# Mutating a minibinder against a Vibrio HPt domain-containing protein

The target was an HPt domain-containing protein from Vibrio: MIDLTHFWNAADHDPVLAQQLAEMYIDTVQQTAAQVDDALNNDDRHMICELVHRLKGSTAILGFSQQQSTLDELYQYSKSATMIELTSMPHDIQTLLSPILDRLRREFTE

The starting binder was: MRPSPEIDKLLRPLAGFADREDFREFFSNLRERLEEKGMSEETVERAERVFDRFEEAYEEYRRRNQ

Structure prediction before any mutation:
């Protein structure tokens, strides 16, 4: 399901570099979801928007174009939705990206 | 001058959404991670080559969309 062709290109087809990229992305997704939750608790829309934009960039660079397109929609939503409507954002991010994280864990960390 | 097929593959993800600062931040974080883990000079050089390839692809994408 998840195509790793572009991910391997980003890793220069090097298994050692690929493992580090995978670990970094997994850490980034988990950290970002936690930081969005903290930003929601602080009513900090600007931080939510910045966090989602950064995650979108990381996802695009590694070539996960389908999820990157959905993250762009979430980014636009974060700019206009109410803070109550954004309450589900940390969960939505994790749900969207979990297929990628599961695939990377199987390929590189398990 | 046309980019290679490899550069075209890199351009497709870029067409959507990353800017130059996103690239630089991403690879700065990667380099920092590799250094913290004590990775070999060869691995760091591979990461730098990847960064150079993405920079080339980004510049080509920008030229096409100017």
């Amino acid at each position: 399901m998840i195509d790793l062709t572009h991910f391997w290109n980003a890793a220069d087809h090097d298994p050692v570099l690929a493992q580090q990229l995978a670990e970094m992305y997994i850490d980034t997704v988990q950290q970002t979801a936690a930081q969005v939750d903290d930003a929601l608790n602080n009513d900090d829309r600007h931080m939510i928007c910045e966090l989602v934009h950064r995650l979108k960039g990381s996802t695009a660079i590694l070539g996960f174009s389908q999820q990157q397109s959905t993250l762009d929609e979430l980014y636009q939503y974060s700019k206009s939705a109410t803070m109550i409507e954004l309450t589900s954002m940390p969960h939505d991010i994790q749900t969207l990206l979990s297929p990628i994280l599961d695939r990377l864990r199987r390929e590189f960390t398990e | 001058m046309r980019p290679s097929p490899e550069i075209d593959k890199l351009l497709r993800p870029l067409a959507g959404f990353a800017d130059r600062e996103d690239f630089r931040e991403f690879f700065s974080n990667l380099r920092e991670r590799l250094e913290e883990k004590g990775m070999s000079e060869e691995t760091v050089e591979r990461a730098e080559r990847v960064f150079d390839r993405f920079e080339e692809a980004y510049e080509e994408y920008r030229r096409r969309n100017q």

Every structure and outcome here reflects a computer prediction of the interface, not a laboratory measurement.

## The N-terminal end and helix 2

Step 1 was P3L+L10H+V50I, and the predicted change in binding was a large increase. Neither P3 in the binder's opening loop nor L10 in helix 1 had held a steady contact. Now L3 rested against target D12, while H10 met target A10 and hydrogen-bonded to the backbone of target I61, which a leucine side chain cannot do. Binder S4 gained backbone and side-chain hydrogen bonds to D12, and binder E6 reached target N9.

Helix 3 loosened: I50 only grazed target A10 and D12, where V50 had packed, and binder R49 lost its salt bridge to D12. The newly anchored N-terminal end probably outweighed this, though no single mutation could be credited. This design became the parent.

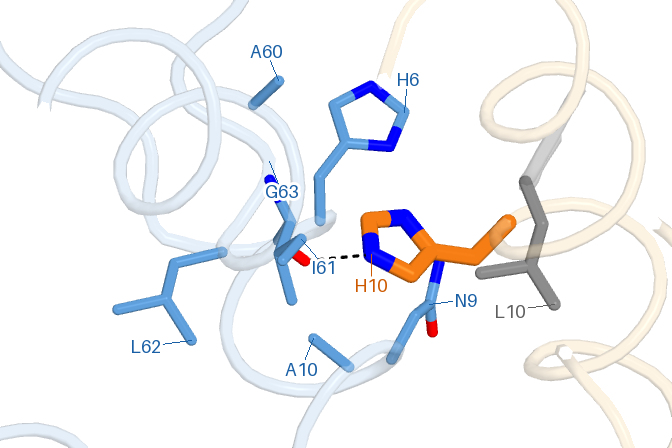
L10H near target A10 and I61, with the old side chain in gray, the new one in orange and target residues in blue. Here and below, any dashes link polar atoms that lie close in one sampled model; the text goes by what most predictions agree on, which may be fewer bonds.

In step 2, L3Y+F26N gave a predicted interface far worse than the parent's. The complex could not be placed reliably, so no new contacts could be read. F26, in helix 2, had sat among target L21, M24, S58, I61 and L62. A small polar asparagine would fill that mostly hydrophobic pocket poorly, although L3Y may also have contributed.

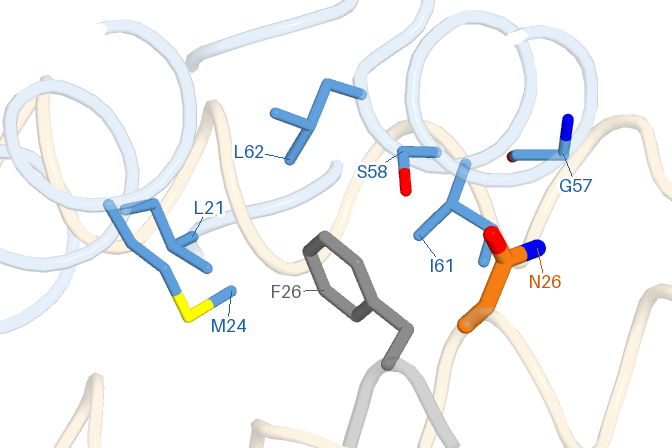
F26N laid onto the parent's pose, with target L21, M24, S58, I61 and L62.

The outcome of step 3, L14M+D22Y+N29D, was a large predicted loss of binding. In helix 1, M14 lay against target I61 as leucine had. In helix 2, Y22 kept the hydrogen bond to target H53 but traded contact with G57 for packing on H53 and R54, and binder D19 lost H53. Position 29 still only brushed target M24. The ring may have crowded a spot suited to aspartate, but the contacts explained little of so large a drop.

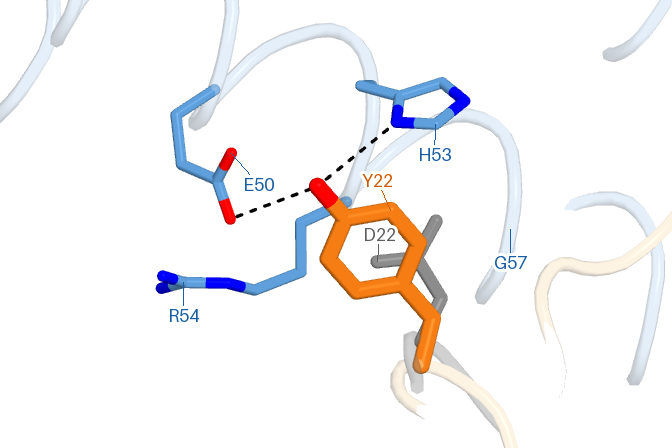
D22Y beside target H53, R54 and G57.

## Helices 3 and 1

For the A47I variant in step 4, the predicted strength of binding shrank. The helix 3 alanine had scarcely reached target L17. Isoleucine packed against it, but binder R46 lost its own contact with L17, so the extra bulk may have displaced a useful neighbor.

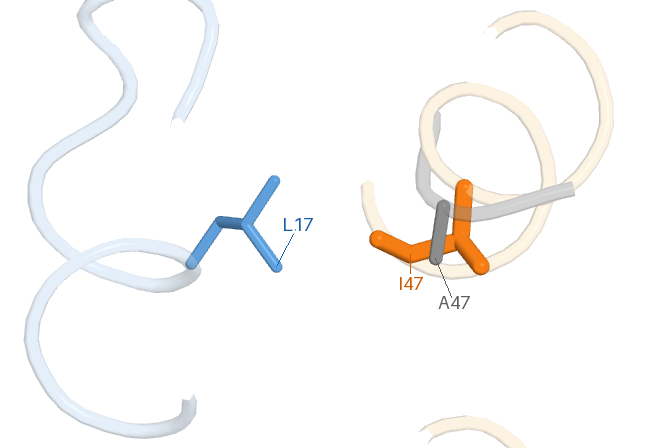
A47I next to target L17.

Step 5, I7R+H10Y in helix 1, was predicted to bind the target far more loosely, and the pose shifted. I7 had lain against target A10 and D12, whereas R7 held no stable contact despite the nearby acid. Y10 merely skimmed target N9 and D12, giving up histidine's hydrogen bond to the I61 backbone. Binder L3 and S4 also let go of D12. Larger side chains here seemed to unseat the N-terminal end.

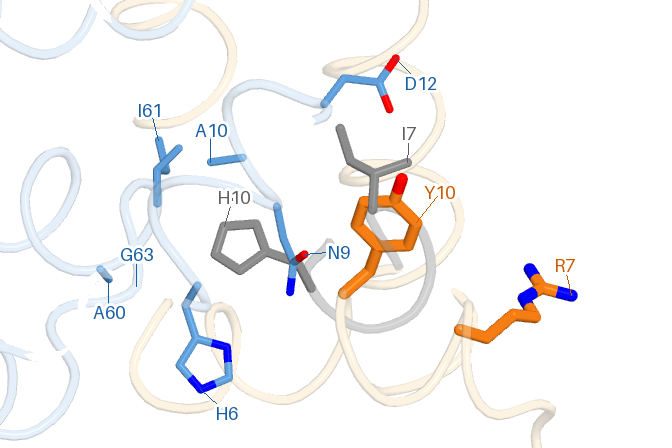
H10Y and I7R near target N9, A10, D12 and I61.

With I7M+L11A+R33F applied in step 6, predicted binding was greatly reduced. In helix 2, R33 had hydrogen-bonded to target Q20 and formed salt bridges with target E23 and D27. F33 still covered that area but could make none of those bonds. M7 lost isoleucine's contacts, and L3 and S4 again left target D12. Position 11 was off the interface before and after. Damage at either site could have explained the result.

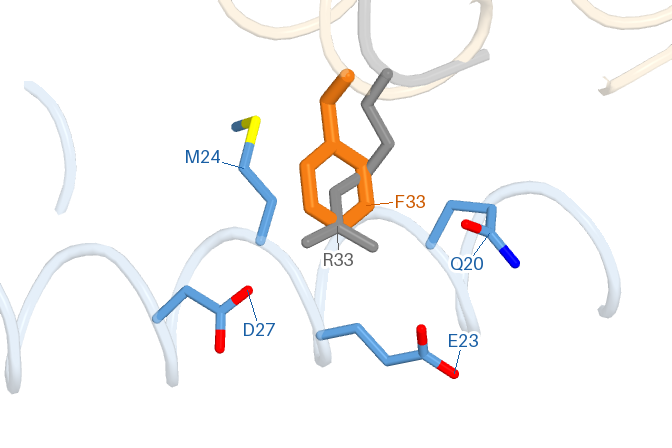
R33F among target Q20, E23, M24 and D27.

## The face of helix 2

For D22S+F27A in step 7, the computed change in binding was a large decrease. The shorter S22 lost the hydrogen bond to target H53 and only grazed H53 and R54. Position 27 had no steady target contact with either side chain, so removing the ring may have weakened the binder's own core. The distant hold of L3 and S4 on target D12 disappeared too.

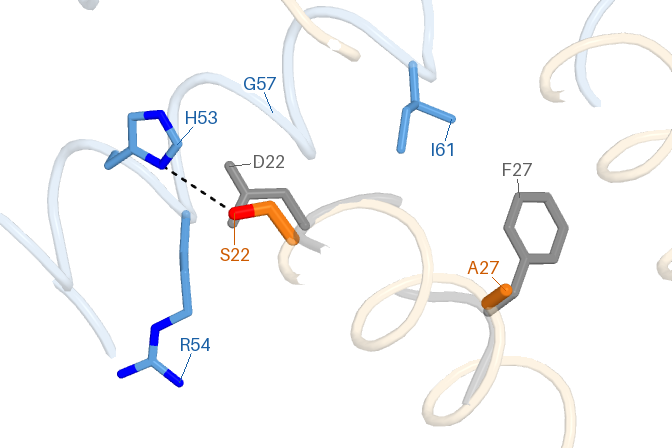
D22S and F27A with target H53, R54, G57 and I61.

In step 8, S4G+E25Y+L30F produced a worse predicted interface than the parent's. G4 lost serine's hydrogen bonds to target D12, and binder H10 lost target A10 and I61. Y25 stayed against target R54 but lacked the charge for glutamate's salt bridge. F30 kept leucine's contacts with target L17, L21 and M24 and added Q20. The extra packing apparently did not repay the lost polar bonds.

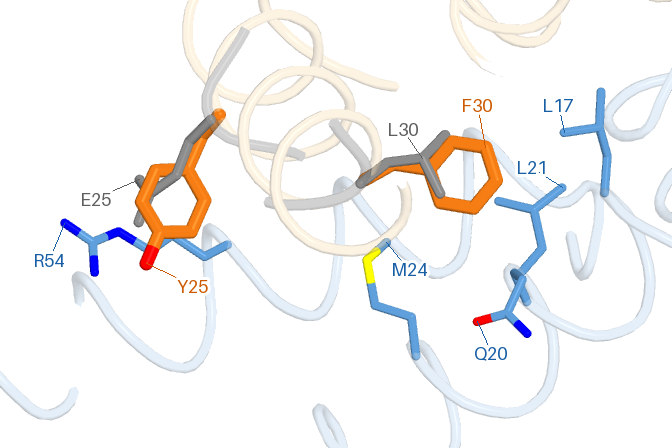
L30F and E25Y with target L17, Q20, L21, M24 and R54.

Step 9, E6N+F23R+F26Y, resulted in a large predicted loss of binding. N6 dropped the contact with target N9, and binder S4 lost its bonds to target D12. R23 and Y26 touched the same target residues as the phenylalanines had, but the chemistry differed. A charge now lay against target I61, and a hydroxyl had entered the hydrophobic pocket, both plausibly costly to strip of water.

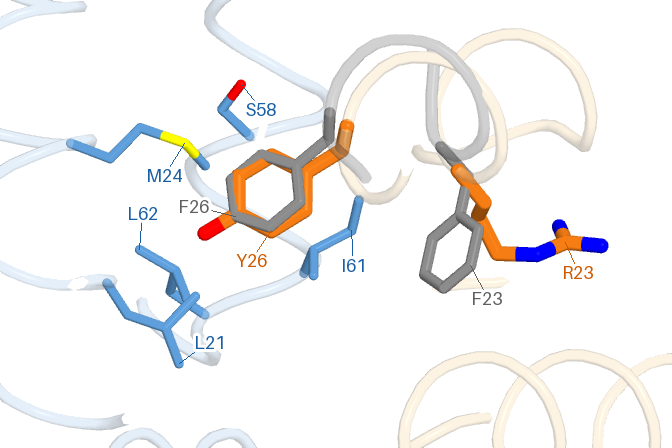
F26Y and F23R with target L21, M24, S58, I61 and L62.

## The loops and helix 1

For step 10, A18I, the predicted strength of binding grew. Alanine, in the loop between helices 1 and 2, had made no lasting contact. Isoleucine reached target I61, joining binder L14, F23 and F26 around it. This mutation came alone, and fuller burial of I61 was the likely reason for the gain. It was carried forward in the new parent.

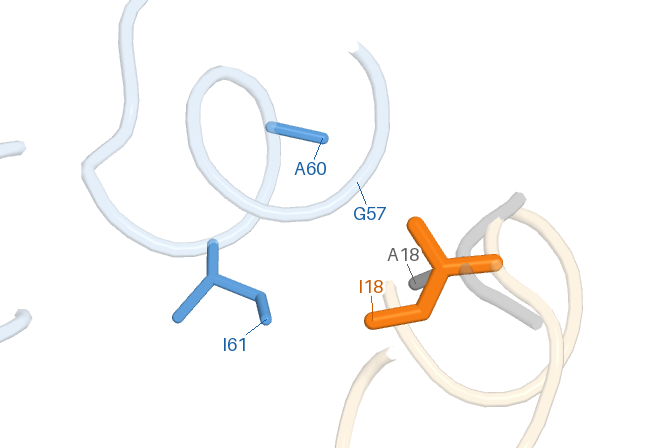
A18I beside target G57, A60 and I61.

R2K, in step 11, was predicted to bind about as well as the parent. Arginine in the opening loop had no steady partner, and lysine only brushed target D12. Exchanging positive charges at this fringe seemed to matter little, and R2 stayed.

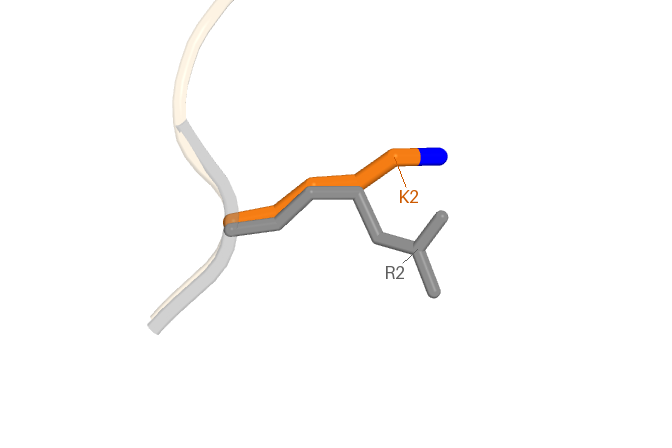
R2K, with no target residue close enough to be drawn.

With L3I+I7K in step 12, expected binding was sharply reduced. L3 and I7 had both rested on target D12, and neither replacement held on. Binder S4 and E6 lost their contacts too, and a new salt bridge from binder R53 to D12 did not make up for it. As with arginine and methionine, a long side chain at position 7 accompanied release of the N-terminal end, though isoleucine's different branching at position 3 may have shared the blame.

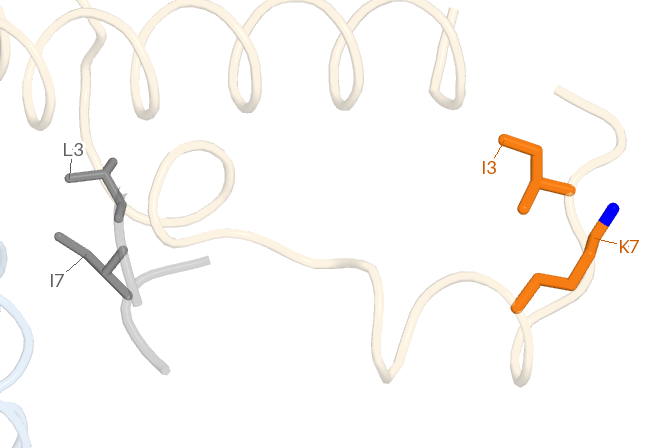
I7K and L3I, with the old binder laid onto the new pose and no target residue close enough to be drawn.

The predicted change in binding for step 13, L14V, was a decrease. Leucine had spanned target A60 and I61, while the shorter valine reached only I61, and binder I7 lost target D12. Valine also suits a helix less well. Since methionine had appeared in a losing variant too, leucine's shape probably mattered beyond its length.

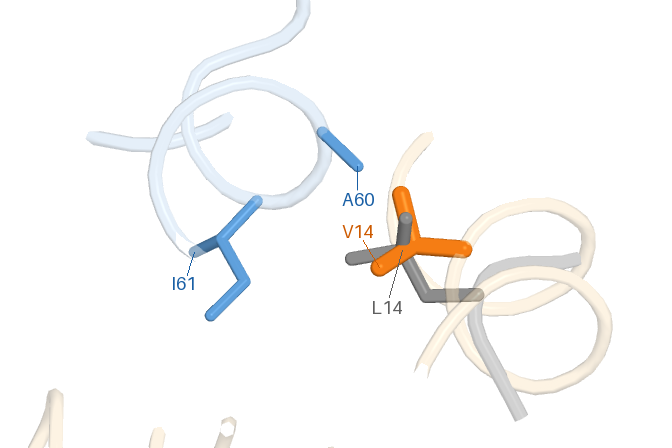
L14V beside target A60 and I61.

## Around target D12 and the hydrophobic patch

In step 14, S4T+L30A gave a modelled interface far worse than the parent's. T4 preserved the hydrogen bonds to target D12 and added contact with target H13. A30, however, kept only target M24, losing L17 and L21, and binder K37 lost its salt bridge to target E23. A gap under helix 2 was the likelier cause, although the mutations were not separated.

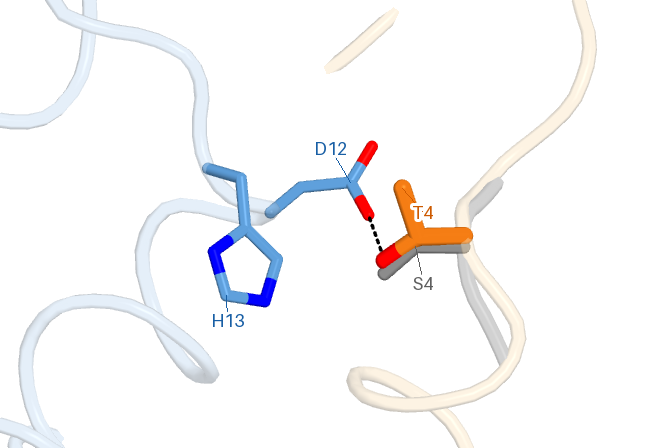
S4T beside target D12 and H13.

The outcome of L3F+F26W in step 15 was a large predicted loss of binding. F3 did not stay on target D12, and binder S4 lost its backbone bond there. W26 kept most of the pocket but no longer touched target L62, and binder D19 lost target H53. The larger ring may have been unable to sit as deeply as phenylalanine.

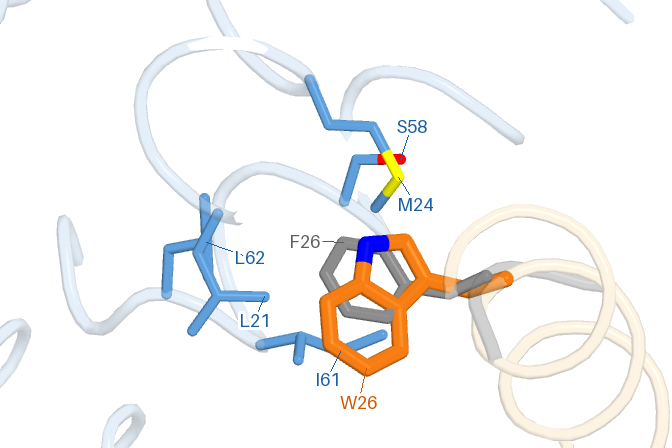
F26W among target L21, M24, S58, I61 and L62.

For F23I in step 16, the predicted strength of binding shrank sharply. Phenylalanine in helix 2 had packed against target I61, which isoleucine hardly reached. Farther away, L3 and S4 lost target D12. Hydrophobicity alone was evidently not enough, and the ring's reach may have helped hold the whole binder in position.

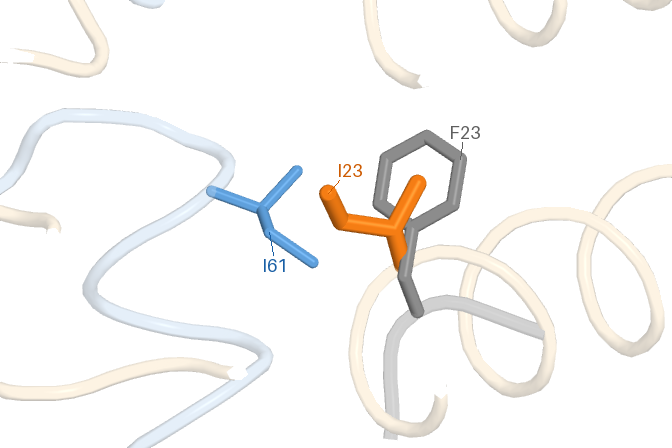
F23I next to target I61.

Step 17, I7A+P13R, was predicted to bind the target more tightly. A7 still lay against target D12, which the long replacements had failed to do. Position 13 had no steady target contact as proline or arginine, so the contacts did not explain the gain. Alanine favors helices and proline disrupts them, so both mutations may have steadied helix 1. Both were kept.

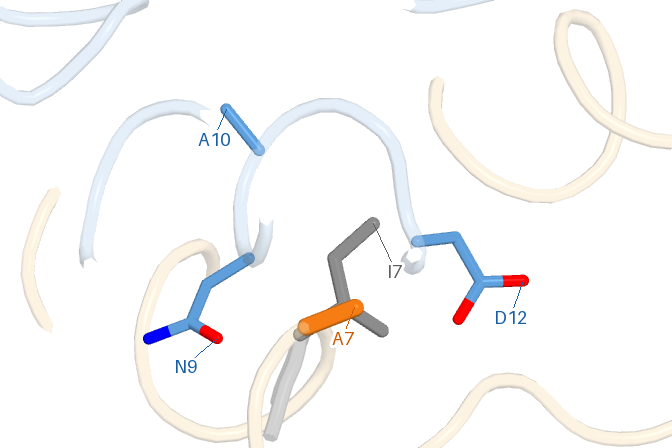
I7A near target N9, A10 and D12.

## What this target wants from a binder

The best design carried P3L+I7A+L10H+P13R+A18I+V50I. It was predicted to bind far better than the start, with a confidently modelled interface.

Its sequence was: MRLSPEADKHLRRLAGFIDREDFREFFSNLRERLEEKGMSEETVERAERIFDRFEEAYEEYRRRNQ

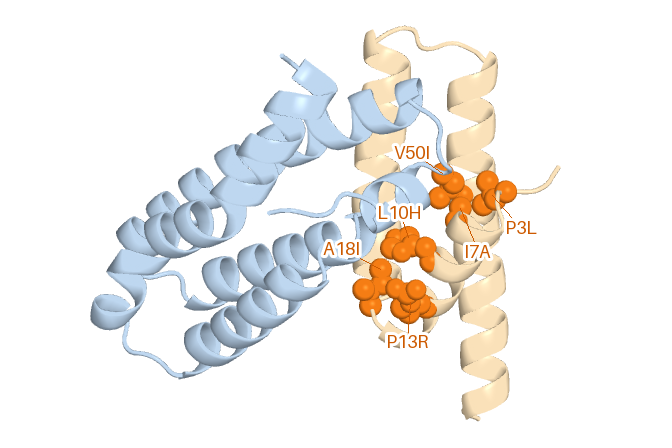
The final complex, with the target in pale blue, the binder in pale orange and side chains that differ from the start as orange spheres.

The predictions favored well-fitted hydrophobic side chains over target L17, L21, M24, I61 and L62. That meant phenylalanine at binder positions 23 and 26, leucine at 14 and 30, and isoleucine at 18. The clearest evidence came from the single mutations at 14, 18 and 23, all bordering target I61.

They also favored an N-terminal end seated at target D12, with L3 against it, a small hydroxyl side chain at 4 and a compact nonpolar one at 7, while H10 bonded to the I61 backbone. Around the rim, the favored designs kept charged partners: binder D19 and D22 for target H53, E25 for R54, R33 for E23 and D27, K37 for E23, and R46 for D12 and D14.

The models argued against shrinking positions 14 or 23 and enlarging 47. With less certainty, because the mutations came in groups, they disfavored long side chains at 7, aromatics at 3, alanine at 30, replacing F26 and trading rim charges for rings. Extra contacts alone did not guarantee better predicted binding, especially when the N-terminal end lost its hold on D12.